Tuning a nanobody against a PTS EIIB domain

The starting design is a 118-residue nanobody that sits against helices and loops of a PTS EIIB type-2 domain-containing protein from Bacillota. Its structures are modeled, so every effect on binding here is a prediction rather than a measurement.

Target: MAQKRILCACGTGIATSTVVANKVRQLCKDNGIDATVDTCKVTEAAQRAVAIKADLIVGSTQVPGDTKGIPIVIGMAFLSGLKLPETKEKILEILKK

Starting nanobody: QVQLVESGGGLVQAGGSLRLSCVVSGSYSADYLFGWYRQAPGKQRELVAAINHDGNTDYVDSVKGRFTISKDNAKKTVYLQMNSLKPEDTADYFCNLREFGPRMKEVWGQGTQVTVSS

Structure prediction before any mutation:
């Protein structure tokens, strides 16, 4: 069964990226999705995501470079709480296809 | 110890503009989220706009396109530019800081009142 690969793209905040990555891991676990969740700097996200054939990038609204159509979801919801249920649903729709 | 002091509230006619300021004193984490919350009489406090340490922003749908959150790191000040104000924007507006780390810390300002008349 194919394991999903998720890349969380952060700016400069190590504690913030850890919070987002852990919440994404828990979302996957709670929904029976076998996933790896890695973090990287937002400036490396496109190259890294393409290299690992990521199923999803969770990050800022602007990921520089060509992501080759890999879906991007805004991770800010995990920090702010704004539109969090909608963000979780979007992630699950992406990962279950 | 971090303190937040809001200013810029007042009475304004519908369609008008106001700029709120939140001056931050003290030292805080490099990993943070600033927020502007509002609370109308009889309602729960709601997040209106947020900005993190990387400059990423988020807005509640009802203010999107009308309000802009920004920060000036040199002045240690967070702003909320409020345009096209409506009577339903009437509320007490509060600045909030969340610091991320081994233990999340949260600090609130005292608030500034915004009243939008029709």
């Amino acid at each position: 069964m194919a394991q999903k690969r998720i890349l969380c793209a952060c700016g400069t905040g190590i504690a913030t990226s850890t919070v987002v990555a852990n919440k994404v891991r828990q979302l996957c676990k709670d929904n029976g999705i076998d996933a790896t969740v890695d973090t990287c700097k937002v400036t490396e996200a496109a190259q890294r995501a393409v290299a690992i054939k990521a199923d999803l990038i969770v990050g800022s609204t602007q990921v520089p470079g060509d992501t080759k159509g890999i879906p991007i979801v805004i991770g800010m919801a995990f920090l702010s709480g704004l539109k969090l249920p909608e963000t979780k649903e979007k992630i699950l729709e992406i990962l279950k296809k | 110890q971090v303190q937040l002091v809001e200013s810029g509230g007042g009475l304004v006619q519908a369609g008008g503009s106001l700029r709120l300021s939140c001056v931050v004193s003290g030292s805080y984490s490099a990993d943070y989220l600033f927020g502007w919350y509002r609370q109308a009489p009889g309602k729960q406090r709601e997040l209106v706009a947020a900005i993190n340490h990387d400059g990423n922003t988020d807005y509640v749908d009802s203010v999107k396109g009308r309000f802009t959150i920004s920060k000036d790191n040199a002045k240690k000040t967070v702003y909320l530019q409020m345009n096209s104000l409506k009577p339903e924007d009437t509320a007490d507006y509060f600045c909030n800081l969340r610091e991320f780390g081994p233990r999340m810390k949260e600090v609130w300002g005292q608030g500034t009142q915004v009243t939008v008349s029709s």

Numbering runs sequentially along each chain, without an antibody scheme. The nanobody's Asp31 (CDR1), His53 and Asp54 (CDR2) hydrogen-bond to the target's Gly11 to Thr16 stretch, where a loop enters a helix. Its Leu33, Leu47, Asn52 and Asp58 cover a patch formed by the target's Met76, Ser80 and Leu82. Framework Asp61 makes a salt bridge with the target's Lys83, while the nanobody's Lys64 puts a like charge nearby. Each trial alters the current lead, initially this design, and is compared with it.

What does H53S/D54F do in CDR2? His53 hydrogen-bonds to the backbone of the target's Gly13 and rests against Thr16, while Asp54 hydrogen-bonds to Gly11 and Thr12. Prediction: binding is reduced. Ser53 only grazes Thr12, and Phe54 lies against Gly11, Thr12 and Thr61 without hydrogen bonds. Losing polar contacts may matter, but either replacement could be responsible.

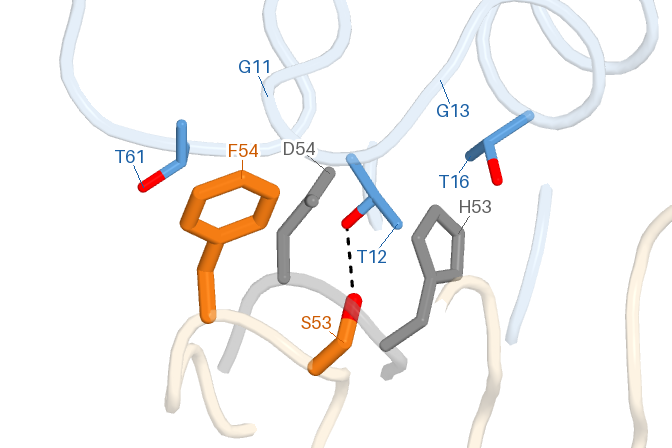
H53S/D54F near the target's Gly11, Thr12, Gly13, Thr16 and Thr61, with old side chains gray, new ones orange and target residues blue. In every panel, a dashed line is a polar contact in that particular model; some don't hold up in repeat predictions, and the text doesn't count them.

How about I51D/Y59N, also in CDR2? Ile51 has slight contact with the target's Met76, and Tyr59 with Leu82. Prediction: a large loss. The variant cannot be placed reliably on the target. Position 51 usually faces a nanobody's core, so a charge there may disturb the fold, though neither replacement is tried alone.

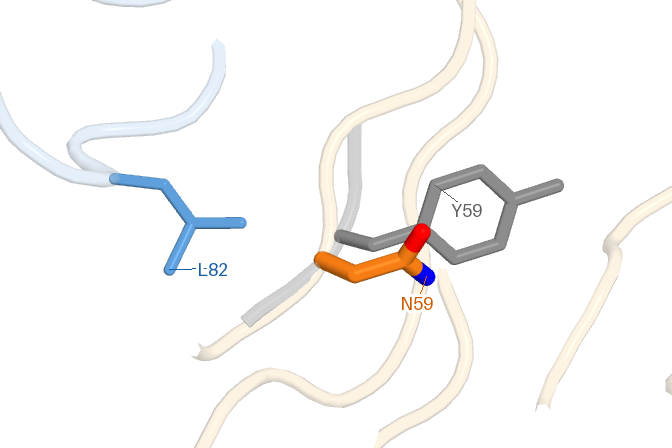
Y59N near the target's Leu82, with the variant laid onto the earlier design's pose.

What happens with A50V/F100R? Ala50 in CDR2 brushes the target's Met76 and Ser80, and Phe100 in CDR3 brushes Ala15, Thr16 and Leu79. Prediction: this is a much poorer binder, again with an uncertain placement. Crowding at 50 and a charge beside a largely nonpolar surface at 100 are both plausible causes.

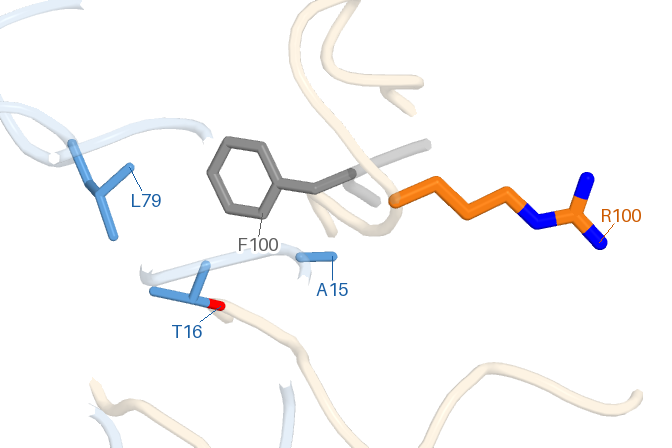
F100R with the target's Ala15, Thr16 and Leu79.

Does N52L change things? Asn52 in CDR2 lies against the target's Met76. Prediction: binding is improved, and this becomes the current lead. Leu52 keeps Met76 and also reaches Leu79. A hydrophobic side chain probably suits these greasy neighbors better than an amide, enough to outweigh the hydrogen bonds lost from Asp31 to Thr16 and from Asp54 to Thr12.

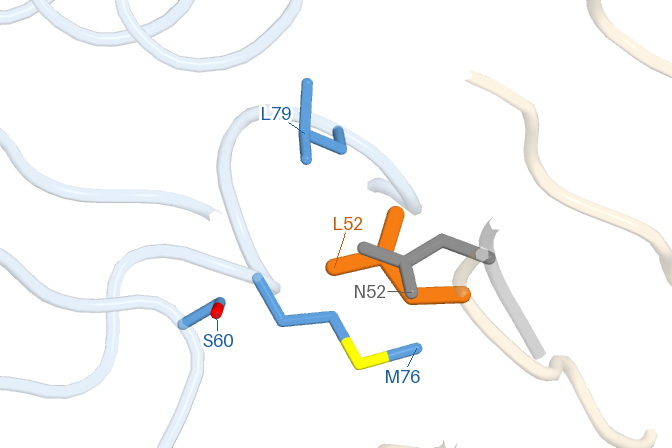
N52L with the target's Ser60, Met76 and Leu79.

What comes of D31E in CDR1? Asp31 now contacts the target's Gly13 and Ala15 and hydrogen-bonds to the Ala15 backbone. Prediction: a gain, carried forward with N52L. Glu31 retains those contacts and adds hydrogen bonds to the backbone of Ile14 and Thr16 and to the Thr16 side chain. The first turn of a helix exposes backbone NH groups that welcome a carboxylate, and the extra methylene likely brings it within better reach.

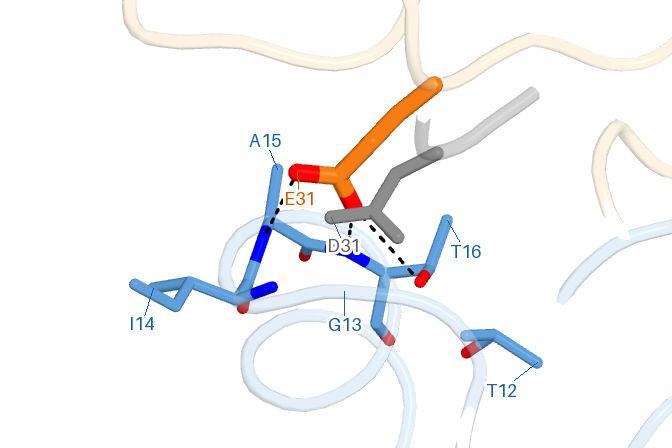
D31E with the target's Thr12, Gly13, Ile14, Ala15 and Thr16.

Does reversing a CDR3 charge with R103E matter? Arg103 has no lasting contact with the target. Prediction: binding is essentially unchanged, and the current lead stays. Glu103 finds no steady partner either, so this position probably faces solvent.

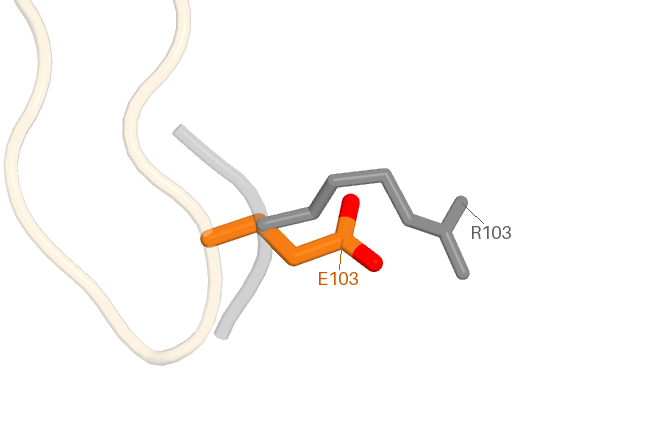
R103E, with no target residue close enough to be drawn.

What is the effect of L33Y in CDR1? Leu33 sits against the target's Ser80. Prediction: the effect is strongly negative. Tyr33 still meets Ser80, and the nanobody's Val60 gains contact with Leu82, so the contacts do not explain the drop. The larger ring may simply fit poorly.

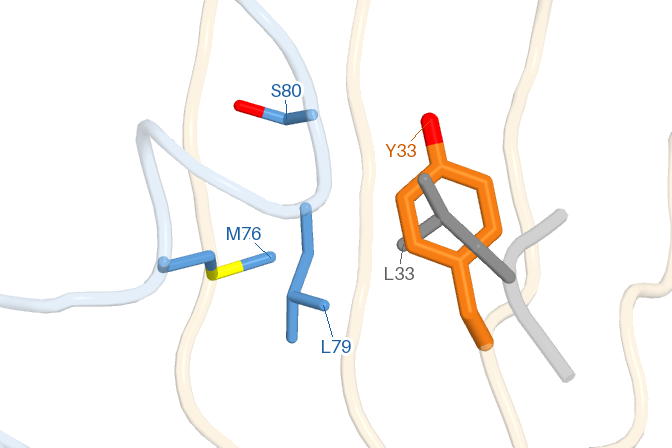
L33Y with the target's Met76, Leu79 and Ser80.

How does N56T fare in CDR2? Asn56 skims the target's Ser60, Thr61 and Met76. Prediction: about level with the current lead, so it is not kept. Thr56 settles more closely against Thr61 and Met76, but closer contact here apparently adds little.

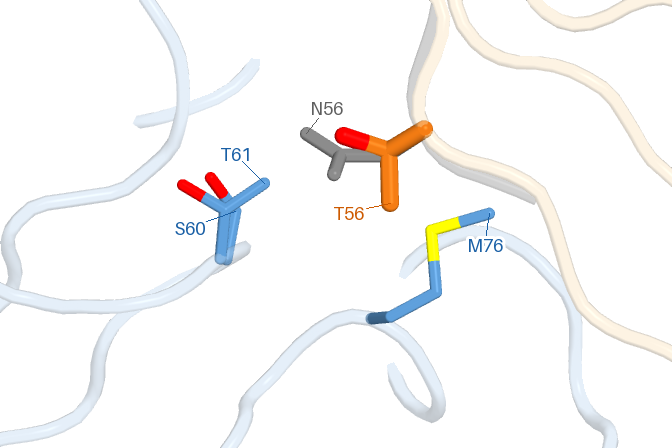
N56T with the target's Ser60, Thr61 and Met76.

What about Y59W/F100L? Tyr59 is in light contact with the target's Leu82 and Lys83, while Phe100 now rests firmly on Thr16 and Leu79. Prediction: this is a poorer binder. Trp59 makes a backbone hydrogen bond to Lys83, but Leu100 only grazes Ala15, Thr16 and Leu79. The aromatic ring at 100 may cover that surface better, although the tryptophan could also carry a cost.

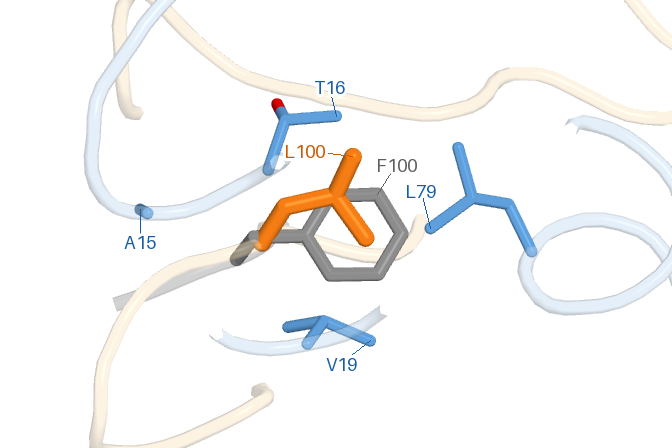
F100L with the target's Ala15, Thr16, Val19 and Leu79.

What does A50F do? Ala50 makes only glancing contact with the target's Met76 and Ser80. Prediction: binding is greatly reduced. Phe50 presses against Leu79 and Ser80, and the nanobody gains contacts with Met76, Thr12 and Val19. However, Glu31 loses Gly13 and its hydrogen bonds to the Ile14 and Ala15 backbone. The added bulk seems to shift the nanobody and loosen that anchor.

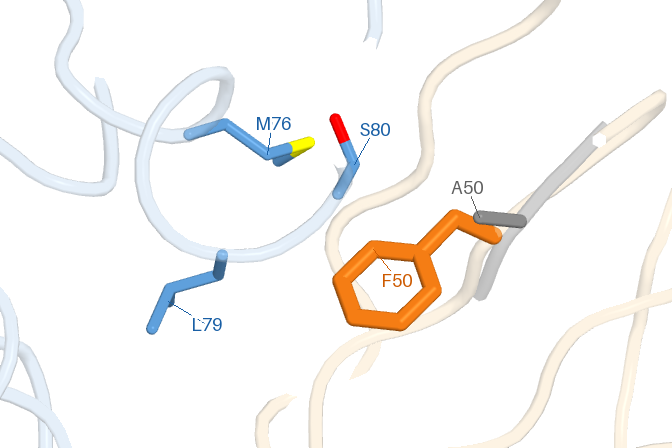
A50F with the target's Met76, Leu79 and Ser80.

And N56Q/M104I? Asn56 sits loosely by the target's Ser60, Thr61 and Met76, and Met104 in CDR3 just reaches Val19. Prediction: the effect is positive, and both replacements join the current lead. Gln56 lightly meets Ser60, Ile74 and Met76, while Ile104 has no persistent target contact. These sparse contacts do not account for the gain, and neither replacement can be credited alone.

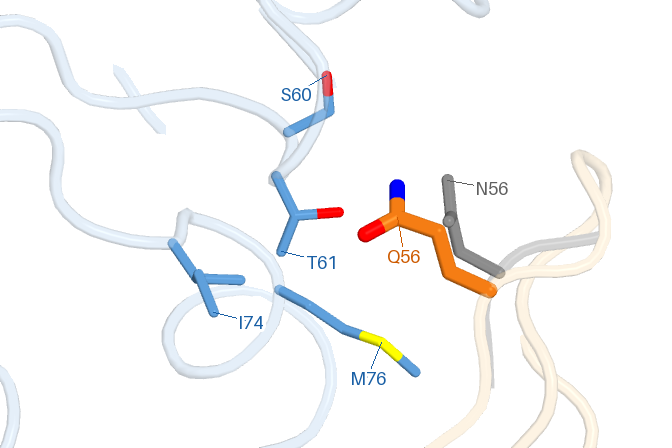
N56Q with the target's Ser60, Thr61, Ile74 and Met76.

How does L52P play out? In the current lead, Leu52 rests against the target's Leu79. Prediction: a large loss. Pro52 meets Met76 instead, and the nanobody's Asp58 loses its own Met76 contact. Proline probably falls short of Leu79, and its ring may also strain the CDR2 backbone.

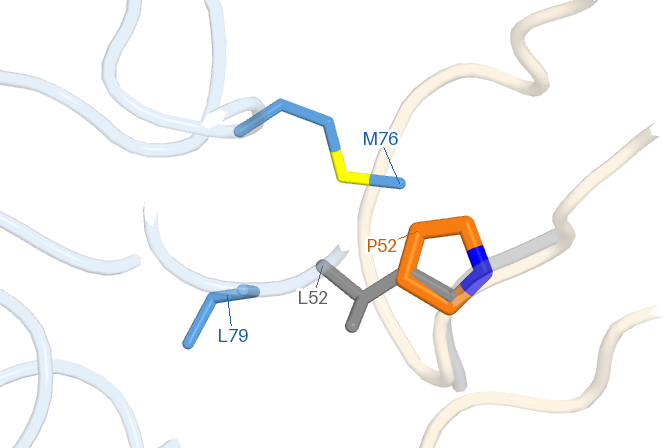
L52P with the target's Met76 and Leu79.

What follows from L52A/D54T? Leu52 contacts the target's Leu79, and Asp54 by now only brushes Thr12. Prediction: binding is reduced. Ala52 contacts Met76, as do the nanobody's Leu33 and Gln56, and Thr54 skims Thr12, Ser60 and Thr61. Extra contact with Met76 seems not to make up for Leu79, though D54T may contribute to the loss.

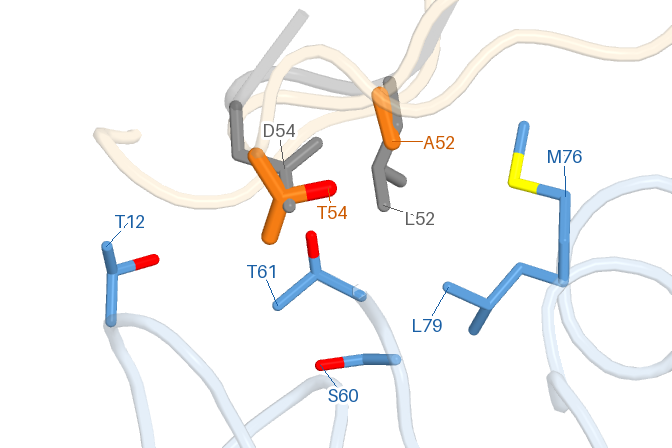
L52A/D54T with the target's Thr12, Ser60, Thr61, Met76 and Leu79.

Does H53Q make a difference? His53 now hydrogen-bonds to the target's Thr12 and lies against Thr16. Prediction: no appreciable change, and histidine stays. Gln53 has only faint contact with Thr12, Gly13 and Thr16. This suggests that the hydrogen bond is dispensable when a polar residue of similar size fills the spot.

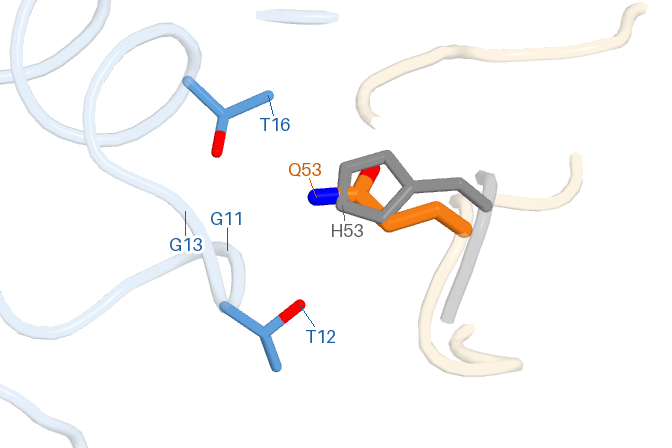
H53Q with the target's Gly11, Thr12, Gly13 and Thr16.

What about H53W at the same position? It replaces the histidine that meets the target's Thr12 and Thr16. Prediction: the effect is negative. Trp53 lies across Thr12, Gly13 and Thr16, and the nanobody's Leu33 gains contact with Leu79. Since glutamine also gives up the hydrogen bond, the likelier problem is a bulky ring against this polar loop.

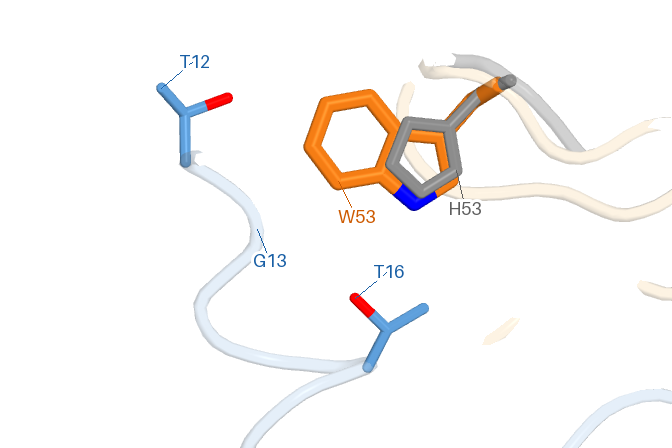
H53W with the target's Thr12, Gly13 and Thr16.

How do the neighboring replacements L52T/H53R fare? Leu52 covers the target's Leu79, and His53 engages Thr12 and Thr16. Prediction: this is a far poorer binder. Thr52 contacts Met76 instead, and Arg53 only grazes Thr12 and Gly13. Glu31 loses a hydrogen bond to Thr16, and Asp58 loses the salt bridge to Lys83 that it has in the current lead. Another short residue at 52 may be to blame, as may a positive charge near the start of the target's helix.

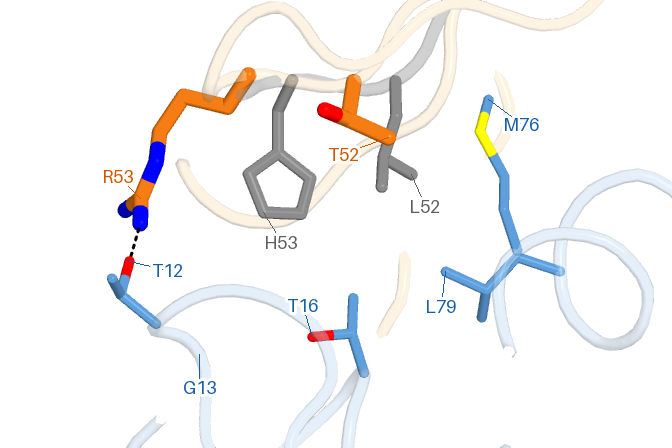
L52T/H53R with the target's Thr12, Gly13, Thr16, Met76 and Leu79.

What does T57D do in CDR2? Thr57 has marginal contact with the target's Met76. Prediction: binding is about the same, and the current lead stands. Asp57 is equally marginal, so this side chain probably points mostly away from the interface.

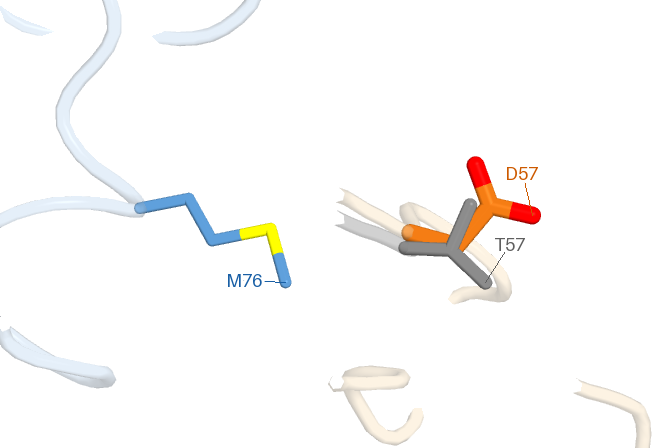
T57D with the target's Met76.

The best design overall carries D31E/N52L/N56Q/M104I. It is a far better predicted binder than the start, and its interface is modeled with confidence.

Final nanobody: QVQLVESGGGLVQAGGSLRLSCVVSGSYSAEYLFGWYRQAPGKQRELVAAILHDGQTDYVDSVKGRFTISKDNAKKTVYLQMNSLKPEDTADYFCNLREFGPRIKEVWGQGTQVTVSS

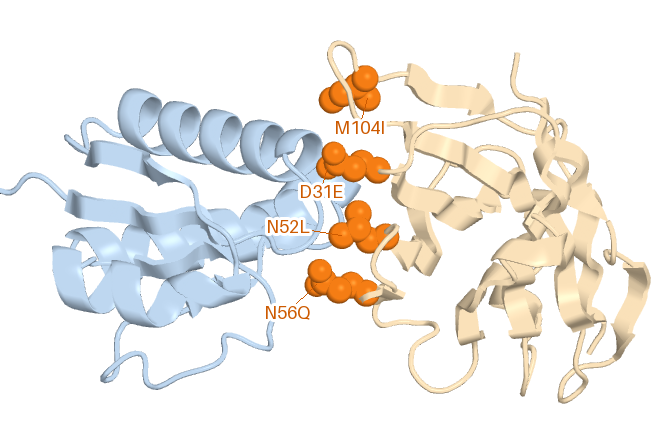
The final complex, with the target pale blue, the nanobody pale orange and side chains that differ from the start as orange spheres.

The predictions favor a binder that pairs a polar anchor with a hydrophobic one. Glutamate at the nanobody's position 31 caps the target's helix at Ile14, Ala15 and Thr16. Leucine at 52 reaches the target's Leu79, whereas every other residue modeled there meets only Met76. The nanobody's Phe100 also covers Leu79 and Thr16, and its Arg98 hydrogen-bonds to the Leu79 backbone.

Around these, the favored design keeps Leu33 and Leu47 against the target's Ser80, and histidine at 53 beside Thr12, where glutamine does about as well. Its Asp58 lies against Met76 and Leu82 and joins Asp61 in salt bridges to the target's Lys83, which Tyr59 also hydrogen-bonds through the backbone. Gln56 and Ile104 are favored as a pair, while positions 57 and 103 tolerate an acidic residue.

The predictions argue against tyrosine at 33, phenylalanine at 50, tryptophan at 53 and proline at 52. Less certainly, because they come paired with other replacements, they disfavor alanine or threonine at 52, arginine at 53, aspartate at 51 and giving up Phe100. Bulky residues that add contacts repeatedly reduce predicted binding here, so the favored side chains are those that fit without disturbing the two anchors.